Scientist: The target is the XisI protein from Chloroflexota: MDRIDDYVEVVRHAVADYANATTFQASTFFSQDDEHDIYSVIVVPDLPRPFPARVVVMARIVGENIVIDEDTTDRPLYEALLRRGIPREKIILAYAGEQPPASN

The starting nanobody is: QVKLEESGGGLVQAGRSLRLSCAASEHTDSYEVLGWFRQAPGKERESVAVIYVEDDSTSYADSVKGRFTISRDNAKKTLYLQMNSLKPEDTAVYYCAALNPFTLSKDSWGQGTQVTVSS

Predicted structure:
């Protein structure tokens, strides 16, 4: 796993796996924006009163880094990425307040 | 994951009332929805009444509006369903649930309590 292109496929697959979750009274959808390398899972509740849909997992490829903007799950995405061989120093937990490296 | 235990079901004549209780093993502040659901034989489980934890607003199935009331007592960690003017078509197993669809974890459900409404 030596190229950023390899990381893109790993990230896409890891995020997409969250859309396989089954929840009562809600639907899950995988969504991607290939132009910006954004991968996300959206939950749409199916409840008697309208309840807003939310992004529950979101990751972006930004330069050589993987930025996780959102993770409300009880199975953190960054752990799944580590198991798939992505180094921890490449992962920025933006939802937890981590800052990406400064750009020059 | 919270454990939920229903009580208060039974056999009752049409037109009478029952009050269901659901005891939670811990506070439910981390869930988005608390609710009562029911399943009659040969039918799918359906929503009866729910409370949205954020603002305590409630919603009811059309078939129970005006007859059923959901409420909760946070100090007692208990969810209630007051069922008035019961009809034979209310006969079902009633389940208490605590739901958070945004964690993608399994929802918490009670084991169910039977309510049977006779003519």

Colleague: Every structure and outcome here is computed, and none is measured in an assay.

Scientist: Numbering each chain sequentially, what happens on changing binder valine 50 to glycine, serine 105 to glutamate and aspartate 107 to proline?

Colleague: Val50 and Ser105 graze target Pro48 and Asp74, while Asp107 hydrogen-bonds to target Phe24's backbone. The design is a poorer predicted binder. Proline loses that bond, and glutamate puts negative charge beside Asp74; either could hurt.

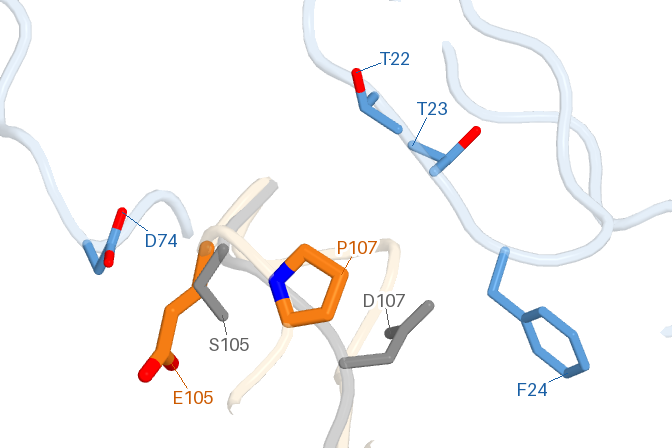
Serine 105 to glutamate and aspartate 107 to proline near target Phe24 and Asp74, with old side chains gray, new ones orange and target residues blue. Throughout, dashed lines are the polar contacts of just the one model drawn; the discussion ignores those that don't recur across predictions.

Scientist: What about leucine 99 to phenylalanine, proline 101 to methionine and threonine 103 to serine, in CDR3?

Colleague: Leu99 has no steady contact, Pro101 only brushes the target, and Thr103 pairs backbones with target Asp74. This is a predicted gain and becomes the running best. Phe99 meets target Phe24 and Gln25, Met101 reaches target Gln25, Ala26, Pro45 and Leu47, and Ser103 keeps the backbone bond. Fuller coverage of this largely nonpolar surface probably helps.

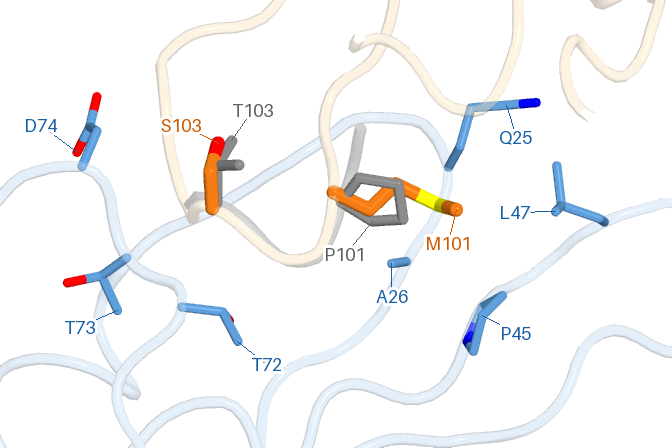
Proline 101 to methionine and threonine 103 to serine, near target Pro45 and Asp74.

Scientist: And serine 57 to tyrosine, phenylalanine 99 to alanine and serine 103 to threonine?

Colleague: Ser57 hydrogen-bonds to target Arg49, Phe99 touches target Phe24 and Gln25, and Ser103 holds target Thr73 and Asp74. A predicted loss follows. Tyr57 rests against Arg49 and Thr103 keeps serine's contacts, but Ala99 no longer reaches Gln25, suggesting the ring is useful.

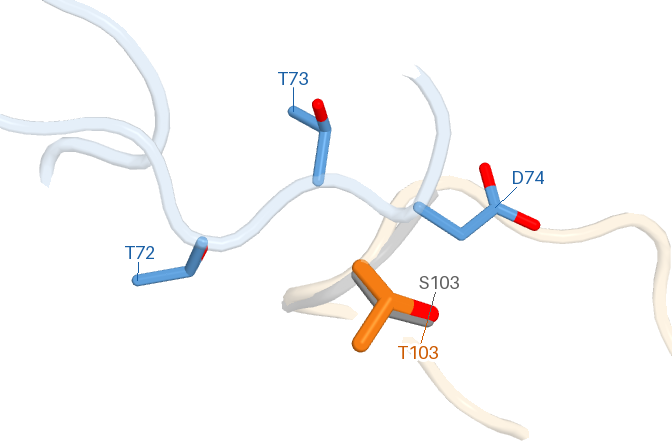
Serine 103 to threonine, beside target Thr73 and Asp74.

Scientist: How do aspartate 55 to glutamine, serine 59 to tyrosine and methionine 101 to serine fare?

Colleague: Asp55 forms a salt bridge with target Arg49, Ser59 touches target Pro48, and Met101 covers the patch around target Pro45. The predicted loss is large. The binder shifts, with Gln55 and Ser101 against target Phe51 and Tyr59 without a steady partner. Small, polar serine probably replaces methionine poorly.

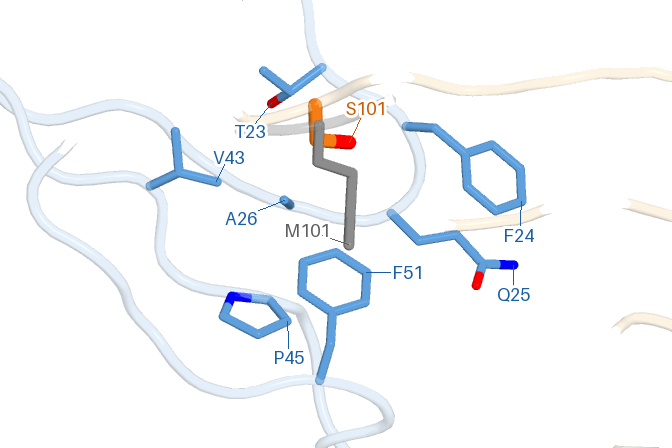
Methionine 101 to serine, near target Thr23, Pro45 and Phe51.

Scientist: What of valine 33 to leucine in CDR1, with tyrosine 52 to alanine and serine 57 to tyrosine in CDR2?

Colleague: Val33 touches target Leu47, Tyr52 lies against target Leu47, Arg49 and Phe51, and Ser57 bonds to Arg49. This is a far better predicted binder, and the new running best. Leu33 reaches target Gln25 and Phe51, Ala52 meets target Pro50 and Phe51, and Tyr57 covers Arg49 and Pro50. Moving the bulky ring may let this target loop settle closer, despite the loss of binder Asp55's salt bridge, but no change is isolated.

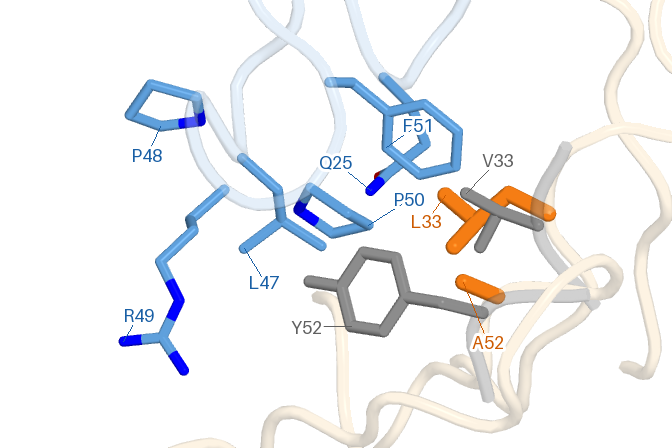
Tyrosine 52 to alanine and valine 33 to leucine, near target Gln25, Pro50 and Phe51.

Scientist: Next, glutamate 32 to aspartate, phenylalanine 99 to tyrosine and aspartate 107 to serine?

Colleague: Glu32 touches target Phe51, Phe99 meets target Phe24 and Gln25, and Asp107 bonds to target Thr23 and Phe24. They give a large predicted loss. Tyr99 gains a hydrogen bond to Gln25, but Asp32 disengages, Ser107 loses both bonds, and binder framework residues Phe37 and Arg45 leave Phe24. That loop is probably held more loosely.

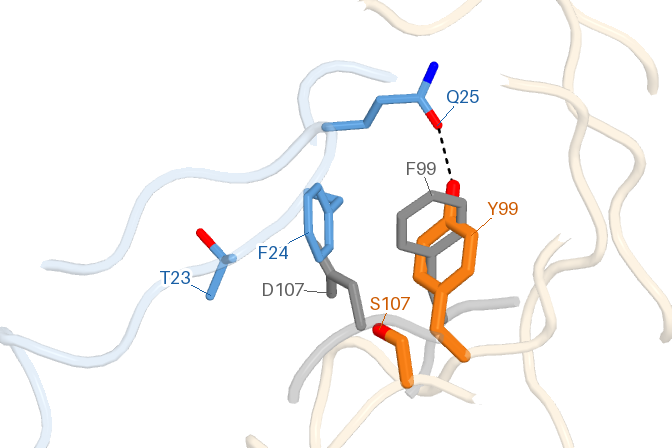
Phenylalanine 99 to tyrosine and aspartate 107 to serine, beside target Thr23, Phe24 and Gln25.

Scientist: And glutamate 32 to methionine, leucine 33 to phenylalanine and phenylalanine 102 to tyrosine?

Colleague: All three touch target Phe51, and Phe102 also sits among target Val43, Pro45, Arg54 and Val56. The result is a much poorer predicted binder. Tyr102 bonds to target Pro52's backbone, but of the three only Phe33 keeps Phe51, and it loses target Gln25. The lost packing may outweigh the new bond.

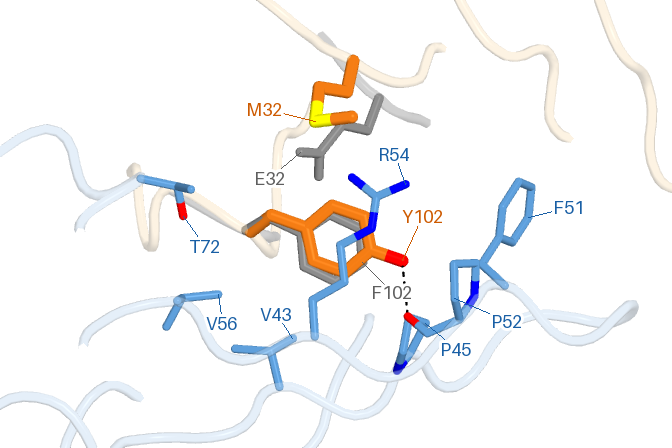
Phenylalanine 102 to tyrosine and glutamate 32 to methionine, near target Phe51, Pro52 and Arg54.

Scientist: What comes of aspartate 55 to serine, methionine 101 to valine and serine 103 to threonine?

Colleague: Asp55 grazes target Pro50, Met101 spans target Gln25, Ala26, Pro45 and Phe51, and Ser103 pairs with target Asp74. A large predicted loss results. Ser55 bonds to Pro50's backbone and Thr103 preserves the pairing, but Val101 touches only target Thr23 and Phe51. Valine seems too short.

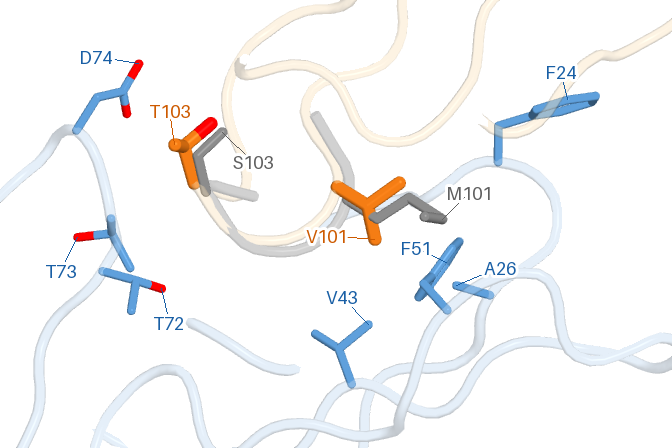
Methionine 101 to valine and serine 103 to threonine, near target Ala26, Phe51 and Asp74.

Scientist: How about tyrosine 57 to isoleucine, serine 103 to histidine and serine 105 to alanine?

Colleague: Tyr57 covers target Arg49 and Pro50, and both serines lie by target Asp74. This design is a poorer predicted binder. His103 retains the backbone bond and Ala105 stays peripheral, while Ile57 finds no steady contact, so the missing ring is a plausible cause.

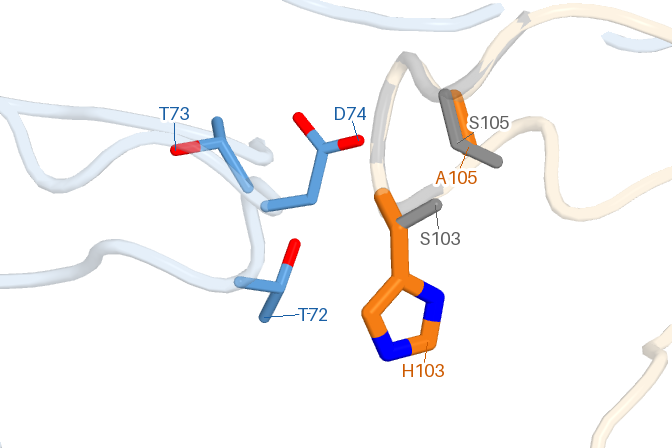
Serine 103 to histidine and serine 105 to alanine, beside target Thr72 and Asp74.

Scientist: Then phenylalanine 99 to tryptophan, methionine 101 to tyrosine and phenylalanine 102 to isoleucine?

Colleague: Together these cover the target from Phe24 across Pro45 to Val56. The prediction is a large loss. The binder repositions: Trp99 keeps its partners, Tyr101 takes over much of Phe102's site, and Ile102 touches only target Thr28 and Val56. Redistributing bulk probably spoils the fit of CDR3.

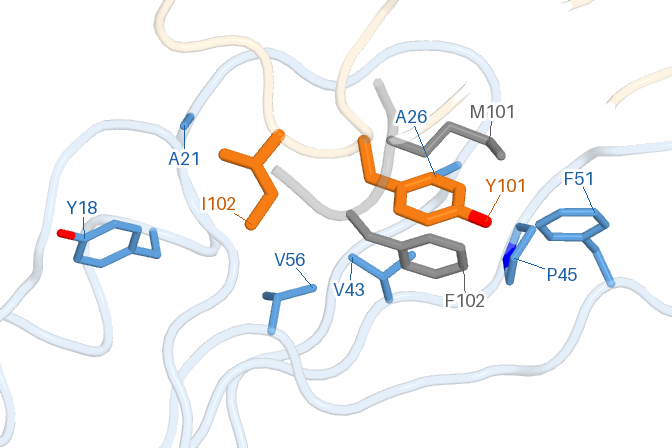
Methionine 101 to tyrosine and phenylalanine 102 to isoleucine, near target Val43, Phe51 and Val56.

Scientist: What about serine 59 to alanine, serine 103 to tyrosine and aspartate 107 to threonine?

Colleague: Ser59 touches target Leu47, Ser103 pairs with target Asp74, and Asp107 bonds to target Thr23 and Phe24. It is a far poorer predicted binder. No reliable arrangement emerges, so contacts cannot explain why.

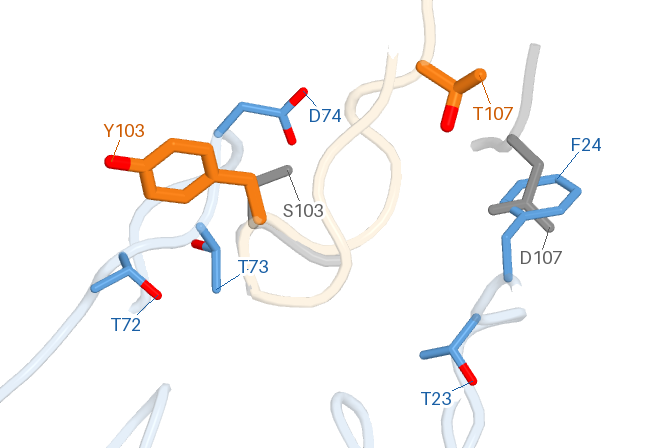
Serine 103 to tyrosine and aspartate 107 to threonine, with target Thr23, Phe24 and Asp74.

Scientist: And phenylalanine 99 to tyrosine, leucine 104 to phenylalanine and serine 105 to tyrosine?

Colleague: Phe99 meets target Phe24 and Gln25, Leu104 nestles among target Tyr18, Ala21, Val56 and Thr73, and Ser105 skims target Asp74. The predicted loss is large. Tyr99 bonds to Gln25 and Tyr105 leans on Asp74, but Phe104 loses Ala21 and a backbone bond to target Arg75. The ring may fit leucine's niche badly.

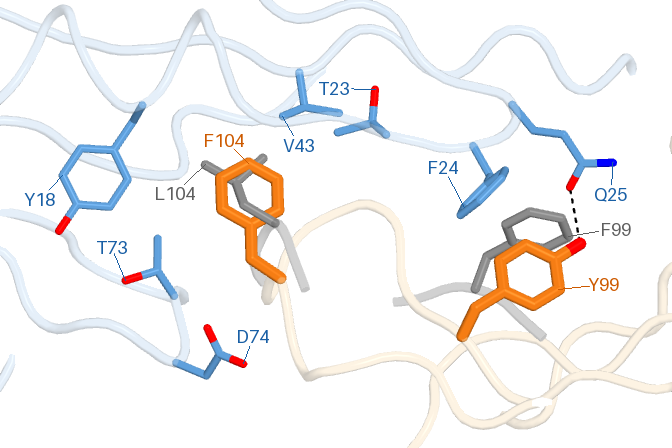
Leucine 104 to phenylalanine and phenylalanine 99 to tyrosine, near target Tyr18, Gln25 and Thr73.

Scientist: What follows from alanine 52 to glycine, serine 103 to threonine and serine 105 to phenylalanine?

Colleague: Ala52 touches target Pro50 and Phe51, while the serines lie by target Asp74. This makes a much poorer predicted binder. Thr103 keeps its contacts and Phe105 gains some around target Tyr18, but Gly52 loses both partners. Alanine's methyl group may matter, or the new ring may displace the binder.

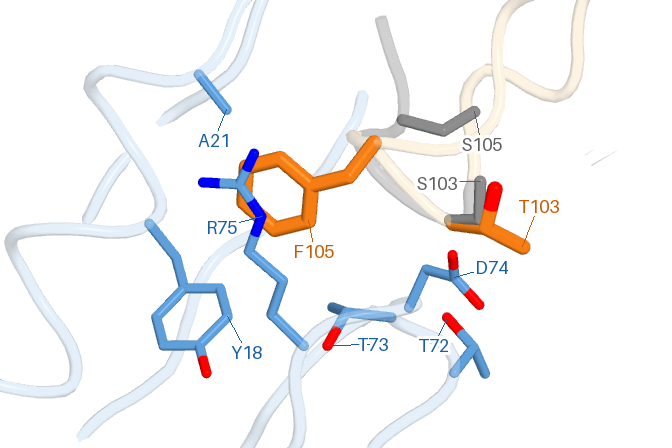
Serine 103 to threonine and serine 105 to phenylalanine, near target Tyr18, Thr73 and Arg75.

Scientist: How do leucine 104 to methionine, serine 105 to asparagine and aspartate 107 to tyrosine do?

Colleague: Leu104 fills the niche by target Tyr18, Ser105 brushes target Asp74, and Asp107 bonds to target Thr23 and Phe24. They bring a large predicted loss. The binder's placement is too uncertain to read new contacts, though replacing two likely anchors could be responsible.

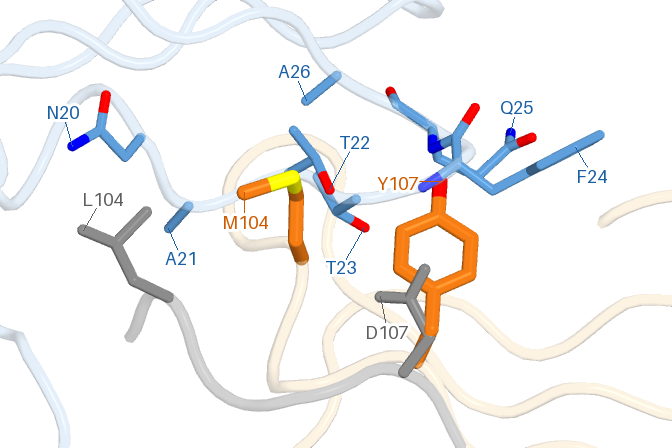
Leucine 104 to methionine and aspartate 107 to tyrosine, laid onto the earlier design's pose near target Ala21, Thr23 and Phe24.

Scientist: And alanine 52 to valine, aspartate 55 to isoleucine and methionine 101 to tyrosine?

Colleague: Ala52 and, faintly, Asp55 touch target Pro50; Met101 spans the patch around target Pro45. The design is a far poorer predicted binder. Val52 and Ile55 miss Pro50, and Tyr101 bonds to target Phe24's backbone but gives up target Gln25 and Pro45. Extra bulk probably disturbs a close fit.

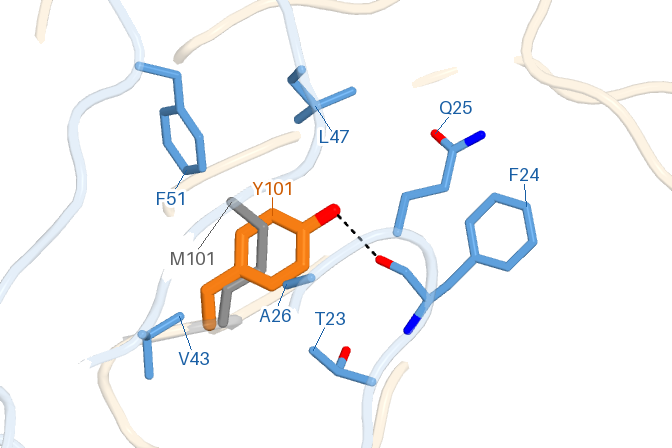
Methionine 101 to tyrosine, near target Phe24, Leu47 and Phe51.

Scientist: What of tyrosine 57 to glycine, serine 103 to threonine and aspartate 107 to serine?

Colleague: Tyr57 covers target Arg49 and Pro50, Ser103 pairs with target Asp74, and Asp107 bonds to target Thr23 and Phe24. A large loss is predicted. Thr103 holds on, but Gly57 disengages and Ser107 merely grazes Phe24, probably loosening two target loops at once.

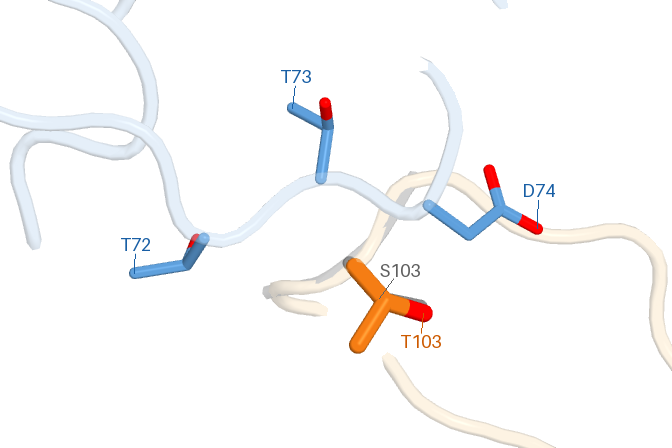
Serine 103 to threonine, beside target Thr72, Thr73 and Asp74.

Scientist: Then leucine 33 to valine, tyrosine 57 to serine and methionine 101 to valine?

Colleague: Leu33 and Met101 both bridge target Gln25 and Phe51, and Tyr57 lies on target Arg49 and Pro50. The outcome is a much poorer predicted binder. Val33 trades Gln25 for target Leu47, while Ser57 and Val101 make only glancing contact. Shorter side chains likely leave the interface underfilled.

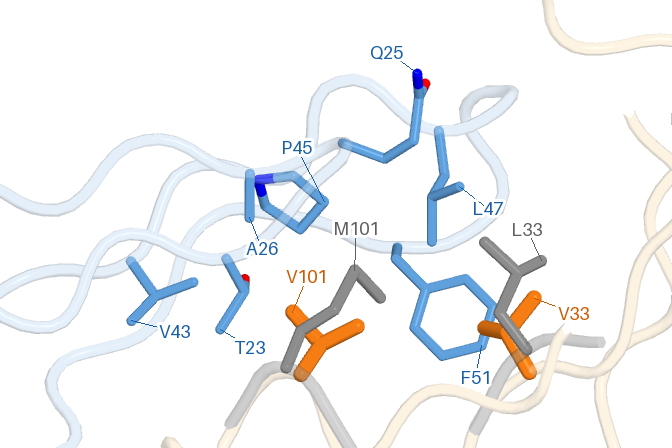
Methionine 101 to valine and leucine 33 to valine, near target Gln25, Leu47 and Phe51.

Scientist: What about leucine 33 to phenylalanine, methionine 101 to alanine and aspartate 107 to serine?

Colleague: Leu33 and Met101 share target Gln25 and Phe51, and Asp107 bonds to target Thr23 and Phe24. This is a large predicted loss. The complex has no dependable geometry, leaving the cause open.

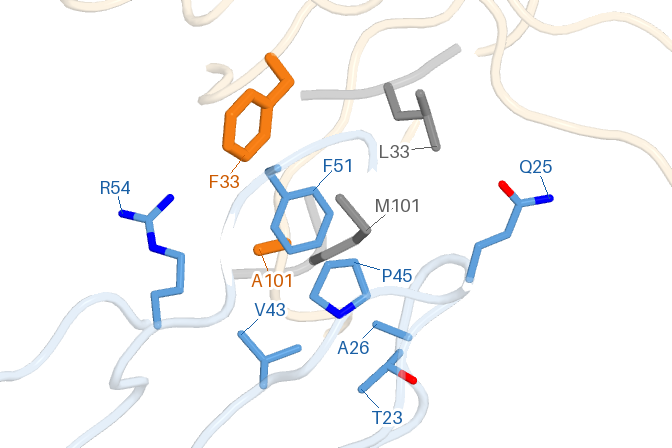
Methionine 101 to alanine and leucine 33 to phenylalanine, with target Gln25, Pro45 and Phe51.

Scientist: Which design is best overall?

Colleague: The fifth, a far better predicted binder than the start, carrying Leu33, Ala52, Tyr57, Phe99, Met101 and Ser103: QVKLEESGGGLVQAGRSLRLSCAASEHTDSYELLGWFRQAPGKERESVAVIAVEDDYTSYADSVKGRFTISRDNAKKTLYLQMNSLKPEDTAVYYCAAFNMFSLSKDSWGQGTQVTVSS

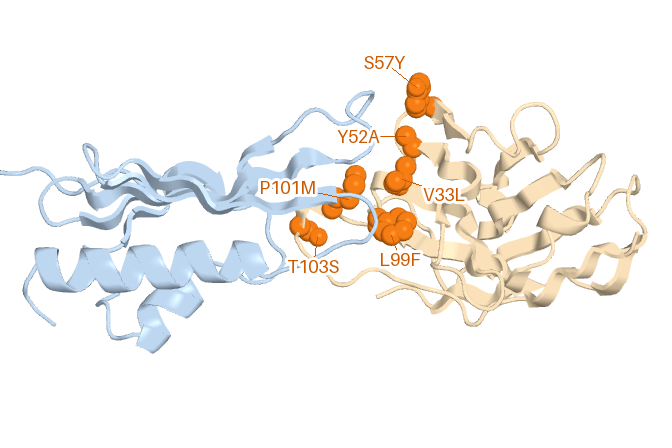
The whole final complex, with the target pale blue, the binder pale orange and side chains that differ from the start as orange spheres.

Scientist: So what does this target want from a binder?

Colleague: The predictions favor closely fitted nonpolar side chains in CDR3: phenylalanine at 99 against target Phe24, long, flexible methionine at 101 over target Ala26 and Pro45, phenylalanine at 102 by target Val43 and Val56, and leucine at 104 beside target Tyr18. They favor aspartate at 107 for its hydrogen bonds to target Thr23 and Phe24, with binder Phe37, Arg45 and Trp109 around the Phe24 ring. Position 103 bonds through its backbone, so small serine suffices. Along the target's Arg49 to Phe51 loop, they favor binder Leu33, a small Ala52 and an aromatic Tyr57 in combination.

They disfavor shrinking 101 or making it aromatic, replacing Asp107, removing the rings at 57 or 102, and trading packing for an extra hydrogen bond. Because the changes come in groups, each preference at a single position remains an inference.